# Fitting an antibody Fv to an archaeal DsrH-like protein

This site mixes greasy side chains with acidic ones. A binder has to shield the nonpolar surface from water while leaving nearby carboxylates either solvated or paired with polar partners. The target is a DsrH-like protein from Archaea, and the binder is an antibody Fv.

Target sequence: MNGGELLDDSENTTRDVFLLTKPPKSDRAKICLRLAALSKNAILYLAGDGVYNLLGDAIEALPSARIFACKEDLEARGVQPGRIAETHCDFYDILVEEMMLDGNRIYTF

Starting design: VH: QVQLKESGPGLVAPSQSLSITCTVSGFSLSKKMMSWIRQPPGKGLEWLGVIGSRGRTKYNSAFLSRLSISKDNSKSQVFLKMNSLQTDDTAIYYCVRWIGGEDNVWGAGTTVTVSS VL: DVLMTQTPLSLPVSLGDQASISCRSSQSEEDELEFTFREWYLQKPGQSPQLLIYKVSNRGSGVPDRFSGSGSGTDFTLKINRVEAEDLGLYYCFQITPGQFTFGGGTKLEIK

The predicted pose of the binder on its target:
């Protein structure tokens, strides 16, 4: 697990970017986490009710993925990110740049 | 304290090329995404393209063949180049620092008129 | 490419009226749009656009509470409760989707 660093490698490297907005145990959250676990270059963004996935064990099965959580959504829901997710005031700036970069694969749930 | 200022040619003849410079202050171009947007007279806003913090670009597909965006982080400048201008390229051209979920910062714009 | 259909194109009002402006995204997958950034801008004559609403329903800094945004799926709406003279101008919806920034066609809010 790592945390605390912004993404620094965006030069035509293909990444699987997963945006998860659904709570744990929903079908979309289950599919999202399974696909992220299969990806060798996964970045997981948690927003909305998606931040509740930090409370479950399934997300800990993603040791190679970088995990970002929206600070505002965490605070609104009383969820702590722990050590497995980075929180930044720049969350949406980072997410939008990932959405706009060439070669990234974007999966929303 | 954040400022963006566009500087362009004003009047350009048809078939010529456009170059506009956006000079920024109050932040680092290496950390933010910048966009170019234009507005023809009496018409709506049209996104042209974006340059990311690390220099990657994405363009509106309608302009892909004739548009180039670049920047120089050390000079705090973002550049727009557009080739093969026609009269319908007459517009106010804006540079914009995009900030997700917060107030975007717009330049005042520079008017470019394409006329013989 | 995603298209934004903004209605109406012109909205004449009397001061104090309620006004409503709508946008529809051509993107058909509802779940893919759930996190799409949706914003509203006001452009007064001779000025750059200024932010009113971000993330569908959040008011920008200093924006009066007579402005409200709502929406779900492909549709989103700006409402102005009790229009004031300072509210007149051009309104634009705006959406971010993967690889694309898209503006609606604009709505001119003007006095009858």
């Amino acid at each position: 697990m790592n945390g605390g660093e912004l993404l620094d490698d965006s030069e035509n490297t293909t990444r699987d970017v997963f945006l998860l907005t659904k709570p744990p145990k929903s079908d979309r959250a289950k599919i999202c986490l399974r696909l992220a676990a299969l990806s060798k270059n996964a970045i997981l963004y948690l927003a909305g009710d998606g931040v509740y996935n930090l409370l479950g064990d399934a997300i800990e099965a993603l040791p190679s993925a970088r995990i970002f959580a929206c600070k505002e959504d965490l605070e609104a829901r009383g969820v702590q990110p722990g050590r497995i997710a980075e929180t930044h005031c720049d969350f949406y700036d980072i997410l939008v740049e990932e959405m706009m970069l060439d070669g990234n694969r974007i999966y929303t749930f | 304290q954040v400022q963006l200022k566009e500087s362009g040619p004003g009047l350009v003849a048809p078939s010529q090329s456009l170059s506009i410079t956006c000079t920024v202050s109050g932040f680092s171009l290496s950390k933010k995404m910048m966009s170019w947007i234009r507005q023809p007279p009496g018409k709506g806003l049209e996104w042209l393209g974006v340059i990311g913090s690390r220099g990657r670009t994405k363009y509106n597909s309608a302009f892909l063949s004739r548009l180039s965006i670049s920047k120089d982080n050390s000079k705090s400048q973002v550049f727009l180049k557009m080739n093969s201008l026609q009269t319908d390229d007459t517009a106010i051209y804006y540079c914009v620092r995009w900030i997700g979920g917060e107030d975007n910062v717009w330049g005042a714009g520079t008017t470019v008129t394409v006329s013989s | 490419d995603v298209l934004m259909t903004q209605t109406p194109l012109s909205l004449p009002v009397s001061l104090g009226d309620q006004a409503s402006i709508s946008c529809r995204s051509s993107q058909s997958e509802e779940d893919e749009l759930e996190f799409t950034f949706r914003e509203w801008y006001l452009q007064k004559p001779g000025q750059s656009p200024q932010l009113l609403i971000y993330k569908v329903s959040n008011r920008g800094s200093g924006v009066p509470d007579r402005f409200s945004g709502s929406g779900s799926g492909t549709d989103f709406t700006l409402k102005i409760n009790r229009v004031e003279a300072e509210d007149l101008g051009l309104y634009y919806c705006f959406q971010i989707t993967p690889g694309q920034f898209t503006f609606g066609g604009g709505t001119k809010l003007e006095i009858k």

All structures and binding effects here come from computation, with nothing measured. Binder residues are marked VH or VL and numbered sequentially along each chain, while unmarked residues belong to the target.

## The CDR3 loops and the target helix

The first mutant combines VH G100F with VL D31R and E32I, and is predicted to improve binding. VH Gly100 offers only a backbone hydrogen bond to Asp93. Phenylalanine keeps that bond and adds a ring against Tyr92. VL position 31 makes no lasting contact either way, and VL position 32 still only grazes Thr108. Aromatic packing plausibly outweighs a lost salt bridge between VH Lys32 and Asp93, though no swap is isolated. All three enter the baseline.

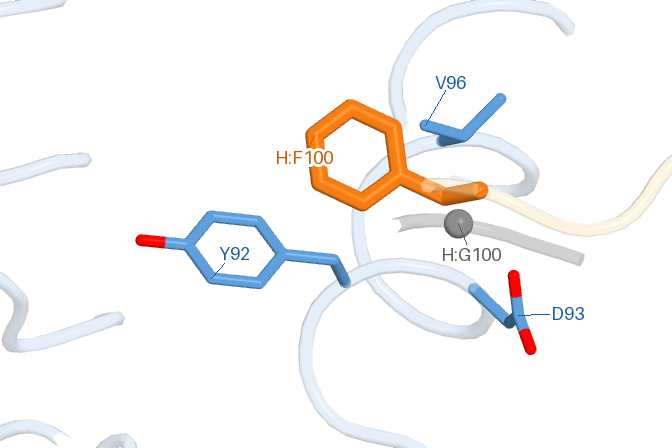
VH G100F, with the old side chain in gray, the new one in orange, and target Tyr92, Asp93 and Val96 in blue. The close-ups each come from a single predicted structure, whose polar contacts are dashed; the description keeps to bonds found in a majority of the models.

VH I99L with VL F101E is predicted to be severely damaging. VH position 99 brushes Asp93 before and after. VL Phe101, however, rests on Met100, whereas glutamate finds no steady partner, and the salt bridge from VH Lys58 to Asp102 also disappears. A carboxylate is probably poor cover for methionine. The baseline stands.

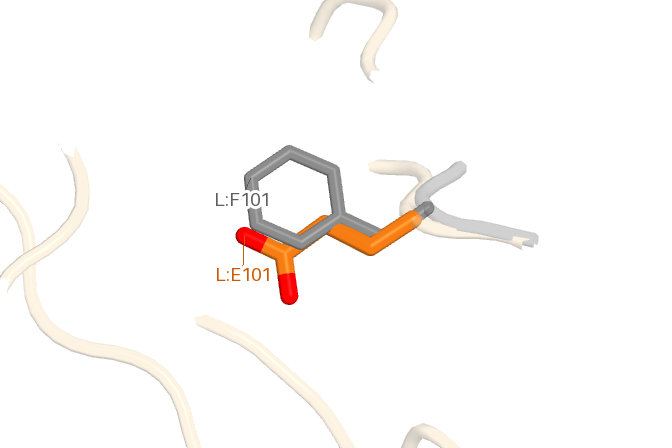
VL F101E, with the old binder laid onto the new pose and no target residue near enough to draw.

The mutant carrying VH S53M, VL L33W and VL F37L underperforms in silico. VH Met53 lies against Leu6 and Glu97 but lacks serine's side-chain hydrogen bond to Glu97. VL Trp33 turns a marginal position into one that reaches Arg28 and pairs with the Thr108 backbone. VL Leu37 merely skims Val96, where phenylalanine covers Tyr92, Leu95 and Met99. New contacts at the edge apparently cannot repay these losses, and the swaps are dropped.

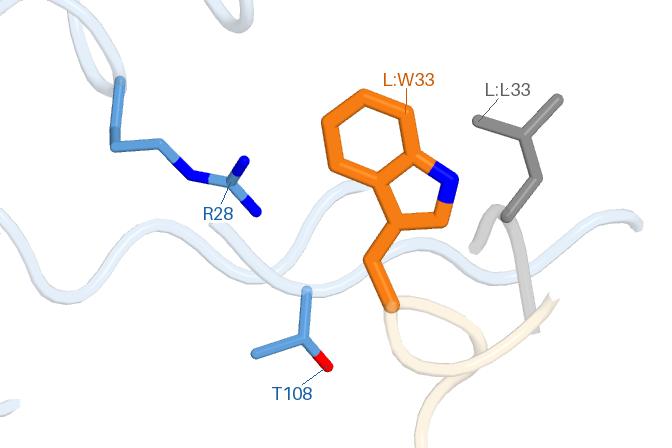
VL L33W beside target Arg28 and Thr108, with the old binder superposed on the new pose.

Pairing VH S53G with VH F100G is predicted to impair binding. VH Gly53 holds Glu97 through its backbone alone, and VH Gly100 gives up both the Tyr92 packing and the bond to Asp93. VH Lys32 regains its salt bridge to Asp93, without rescuing the mutant. Either missing side chain could matter, as could glycine's flexibility, and the baseline keeps both.

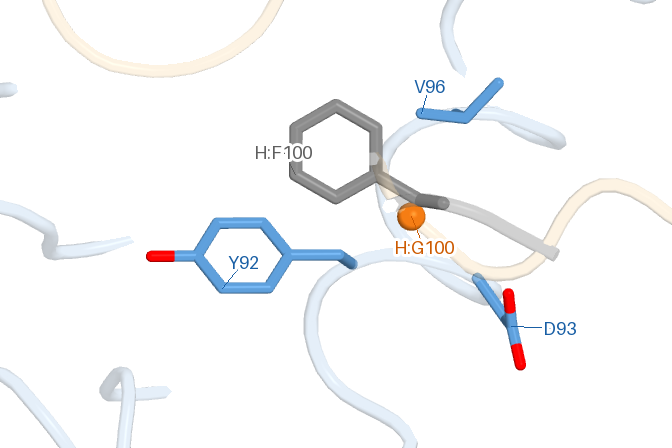
VH F100G with target Tyr92, Asp93 and Val96.

VL F37S and P98K together are predicted to be damaging. Serine abandons the ring's contacts with Tyr92, Leu95 and Met99, while lysine loses proline's hold on Met99 and Ile106. The binder shifts, and VH Trp47 and VH Val50 come away from Met100. Polar side chains seem ill suited to this greasy patch, and neither is kept.

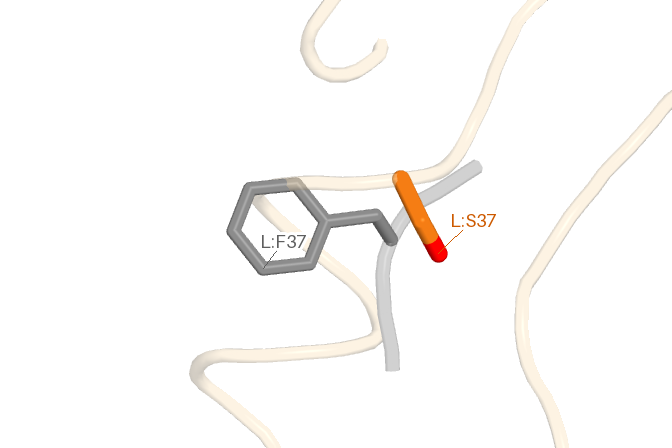
VL F37S, with the old binder overlaid on the new pose and no target residue within drawing range.

## CDR-H2 and the flanks of the helix

VH R56H with VL T36L outperforms the baseline in silico. Histidine sits against Leu101 just as arginine does. VL Thr36 has no stable contact, but leucine reaches Tyr92 and gives its ring another nonpolar neighbor. Packing also appears between VH Trp98 and Asp93, VL Ile32 and Phe109, and VL Phe101 and Val96, although VH Trp47 leaves Met100. A closer overall fit may explain the gain, and both swaps carry forward.

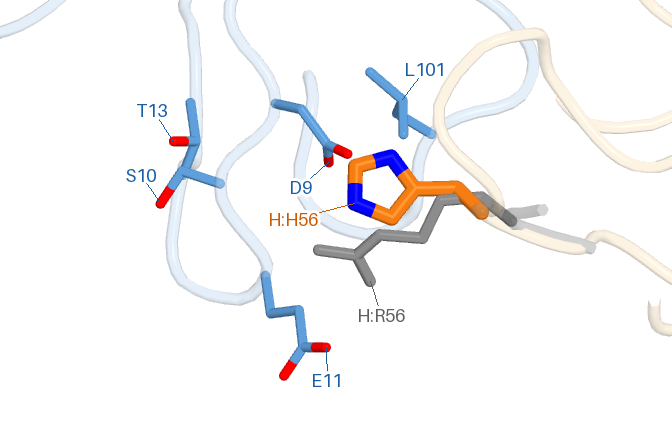
VH R56H near target Asp9, Ser10, Glu11, Thr13 and Leu101.

Combining VH R54H with VL I96L and G99V is predicted to impair binding. VH His54 adds Leu6 to the existing Leu7 contact, and VL Leu96 stays on Val96. VL Val99 loses the main-chain hydrogen bond that glycine makes with Met99. Glycine allows backbone shapes that valine resists, so this swap is a reasonable suspect. The baseline is unchanged.

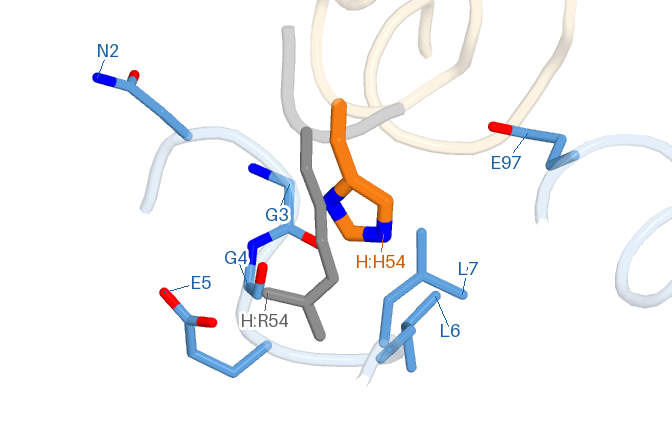
VH R54H alongside target Asn2 through Leu7, and Glu97.

A mutant with VH M33L, VH W98F and VL E29S underperforms in silico and is set aside. VH Leu33 preserves the contact with Glu97, and VL position 29 remains disengaged. VH Trp98 spans Asp93 and Val96, while phenylalanine holds neither, suggesting that the smaller ring lacks the reach. VH Val50 also slips off Met100.

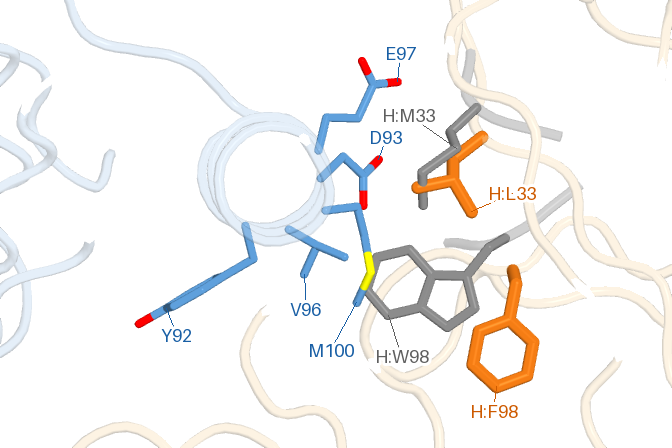
VH M33L and W98F with target Tyr92, Asp93, Val96, Glu97 and Met100.

## The CDR1 loops and the strand around Thr108

VH K32Y plus VL E30D is predicted to be advantageous. Tyrosine surrenders lysine's salt bridge to Asp90 and only brushes Glu97. VL Asp30 hydrogen-bonds to Thr108 and nestles against it, whereas the longer glutamate hardly makes contact. The shorter carboxylate may be better placed for this partner, though the two swaps cannot be separated. Both join the baseline.

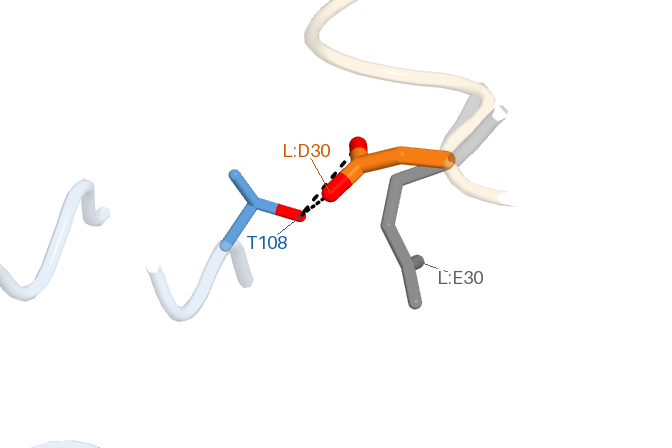
VL E30D next to target Thr108.

VH S53Y with VL F37V is predicted to impair binding sharply. Tyrosine keeps the backbone bond to Glu97 but trades serine's side-chain bond for packing. Valine only grazes Val96, in place of a ring that touches Tyr92, Leu95, Val96 and Met99. The binder moves, and VL Asp30 loses Thr108. As with leucine and serine, a smaller residue at VL position 37 probably leaves the patch underfilled. Neither swap survives.

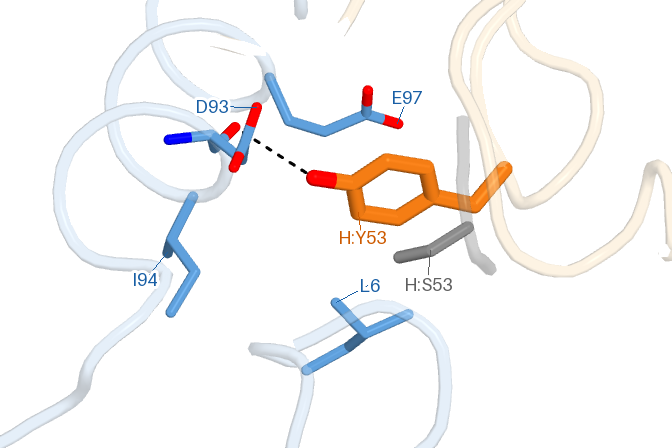
VH S53Y among target Leu6, Asp93, Ile94 and Glu97.

With VL I32V and L33P, the design underperforms in silico. VL Val32 exchanges packing on Thr108 and Phe109 for a backbone bond to Thr108. VL Pro33 keeps Thr108 but leaves Met99 for Leu19 and Thr21. The pose changes, and VL Asp30 again lets go of Thr108. Proline may reshape the loop at a cost that its new contacts do not cover. The baseline holds.

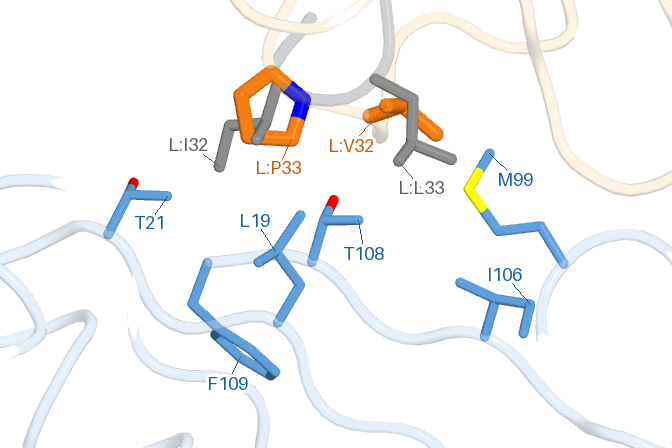
VL L33P and I32V with target Leu19, Thr21, Met99, Ile106, Thr108 and Phe109.

The swaps VL D30S, L33F and L36F are predicted to be damaging as a set. Serine loses aspartate's hydrogen bond and packing with Thr108. VL Phe33 meets Met99 and Thr108 as leucine does, and VL Phe36 extends beyond Tyr92 to Leu19, Thr21 and Ala47. The lost polar contact or crowding by the rings could outweigh that extra coverage. None is retained.

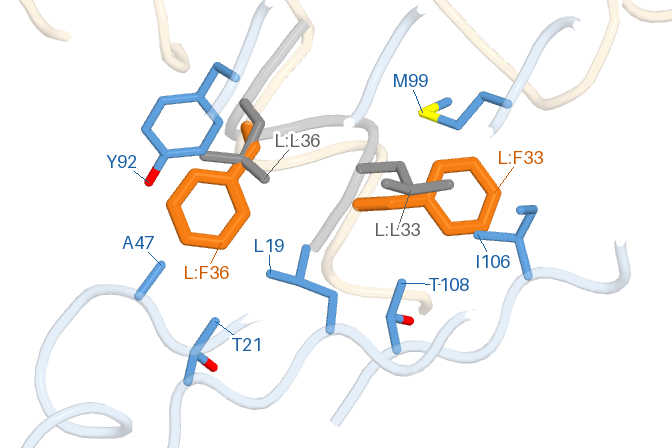
VL L33F and L36F with target Leu19, Thr21, Ala47, Tyr92, Met99, Ile106 and Thr108.

## The acidic side of the helix

VH S53K together with VH F100I is predicted to impair binding. Lysine forms a salt bridge with Asp90 and leans on Glu97, but serine's side-chain hydrogen bond is gone. Isoleucine preserves the ring's contacts and adds packing on Asp93 and Val96, while VH Val50 leaves Met100. With so much gained, the contacts do not clearly explain the result. The baseline stays.

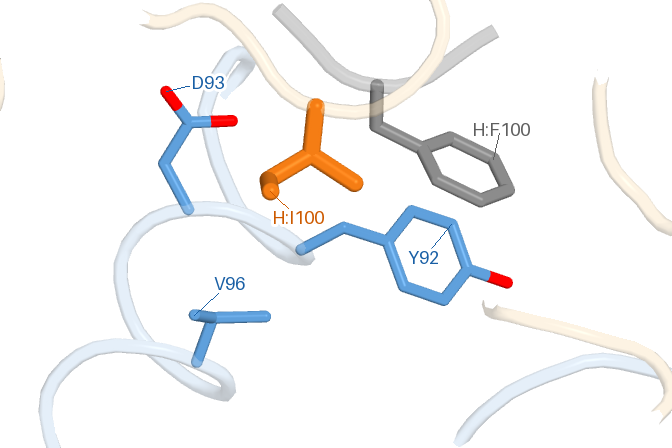
VH F100I facing target Tyr92, Asp93 and Val96.

The mutant bearing VH Y32N, VH S53R and VL L33F underperforms in silico and is discarded. Asparagine loses only a faint touch on Glu97, and VL Phe33 adds Ile106 to leucine's partners. VH Arg53 replaces the hydroxyl bond with salt bridges to Asp90 and Glu97. The contacts look favorable, so any explanation is tentative: desolvating and immobilizing a long charged side chain may cost more than pairing it returns.

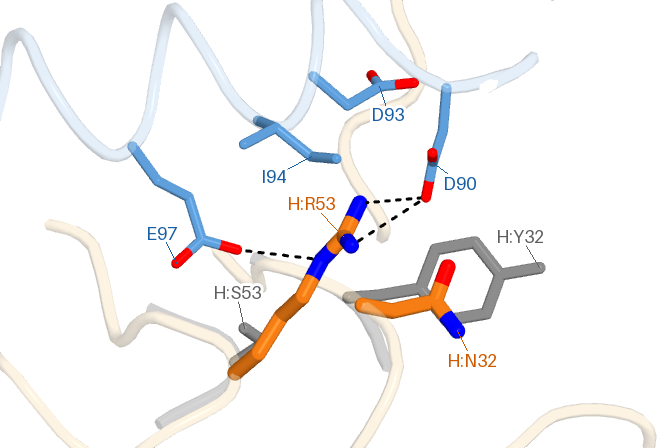
VH S53R and Y32N near target Asp90, Asp93, Ile94 and Glu97.

## Met100 and the adjoining loop

For VH H56E with VL I32Y and F101M, the predicted damage to binding is large. In the current baseline, VH His56 hydrogen-bonds to the Met100 backbone. Glutamate stays on Leu101 but loses that bond, perhaps because it cannot donate one. VL Tyr32 scarcely reaches Thr108 and misses Phe109, while VL Met101 keeps Met100 but releases Val96. The binder shifts and VL Asp30 parts from Thr108, so the cause may be spread across several sites. All three swaps are dropped.

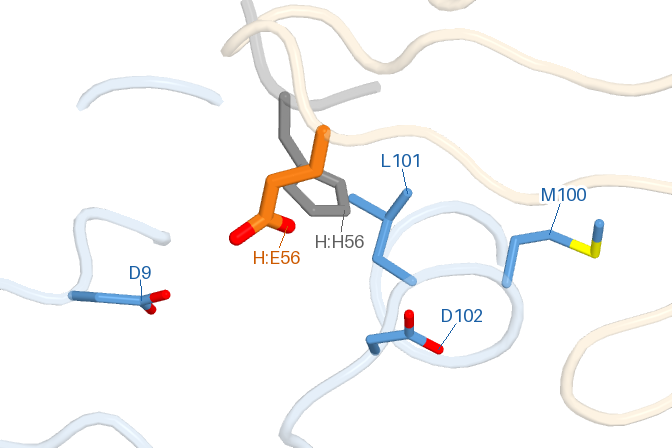
VH H56E with target Asp9, Met100, Leu101 and Asp102.

VH H56N and VL P98Q are jointly predicted to impair binding. Asparagine also retains Leu101 without the bond to Met100, so simply having a donor seems insufficient. Glutamine only brushes Met99, where proline fits against Met99 and Ile106. Nearby, VL Gly99 loses its backbone bond and VL Phe101 leaves Met100, suggesting that proline helps hold CDR-L3 in shape. Neither swap is adopted.

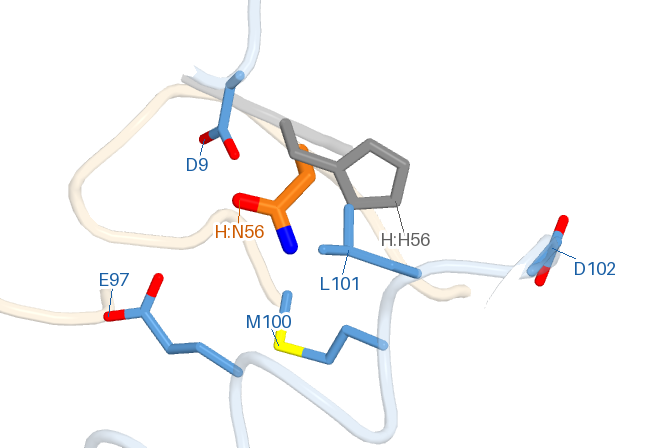
VH H56N with target Asp9, Glu97, Met100, Leu101 and Asp102.

## The whole interface

The best design carries VH K32Y, R56H and G100F with VL E30D, D31R, E32I and T36L. It far outperforms the starting design in silico, and its interface is predicted with confidence.

Final design: VH: QVQLKESGPGLVAPSQSLSITCTVSGFSLSKYMMSWIRQPPGKGLEWLGVIGSRGHTKYNSAFLSRLSISKDNSKSQVFLKMNSLQTDDTAIYYCVRWIFGEDNVWGAGTTVTVSS VL: DVLMTQTPLSLPVSLGDQASISCRSSQSEDRILEFLFREWYLQKPGQSPQLLIYKVSNRGSGVPDRFSGSGSGTDFTLKINRVEAEDLGLYYCFQITPGQFTFGGGTKLEIK

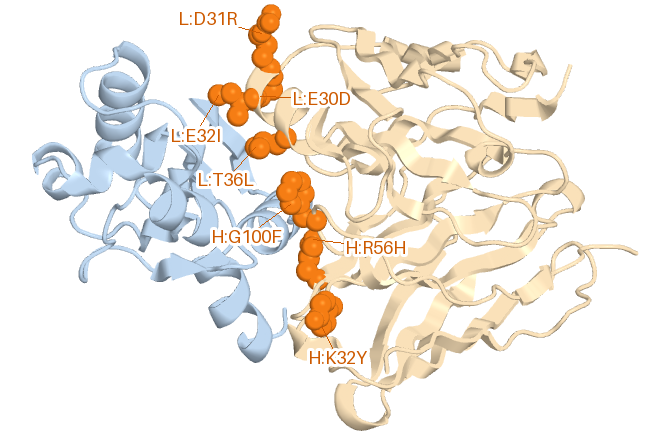
The final complex, with the target in pale blue, the binder in pale orange, and side chains that differ from the start as orange spheres.

The predictions favor broad nonpolar cover over Tyr92, Leu95, Val96, Met99 and Met100. Large rings at VL Phe37, VL Phe101, VH Trp98 and VH Phe100 supply much of it, assisted by VL Leu36, VL Ile96 and VH Val50. VL Ile32, VL Leu33 and VL Pro98 extend that cover onto the strand at Ile106, Thr108 and Phe109.

Around this core, the models prefer compact, well-placed hydrogen-bonding groups: VH Ser53 for Glu97, VL Asp30 for Thr108, VH His56 for the Met100 backbone and VL Gly99 for the Met99 backbone. VH Lys58 pairs with Asp102.

Because the swaps come in groups, each preference is an inference. Taken together, the predictions argue against shrinking the core aromatics or making them polar, against disturbing the proline and glycine of CDR-L3, and against trading a short hydrogen-bonding side chain for extra bulk or a new salt bridge.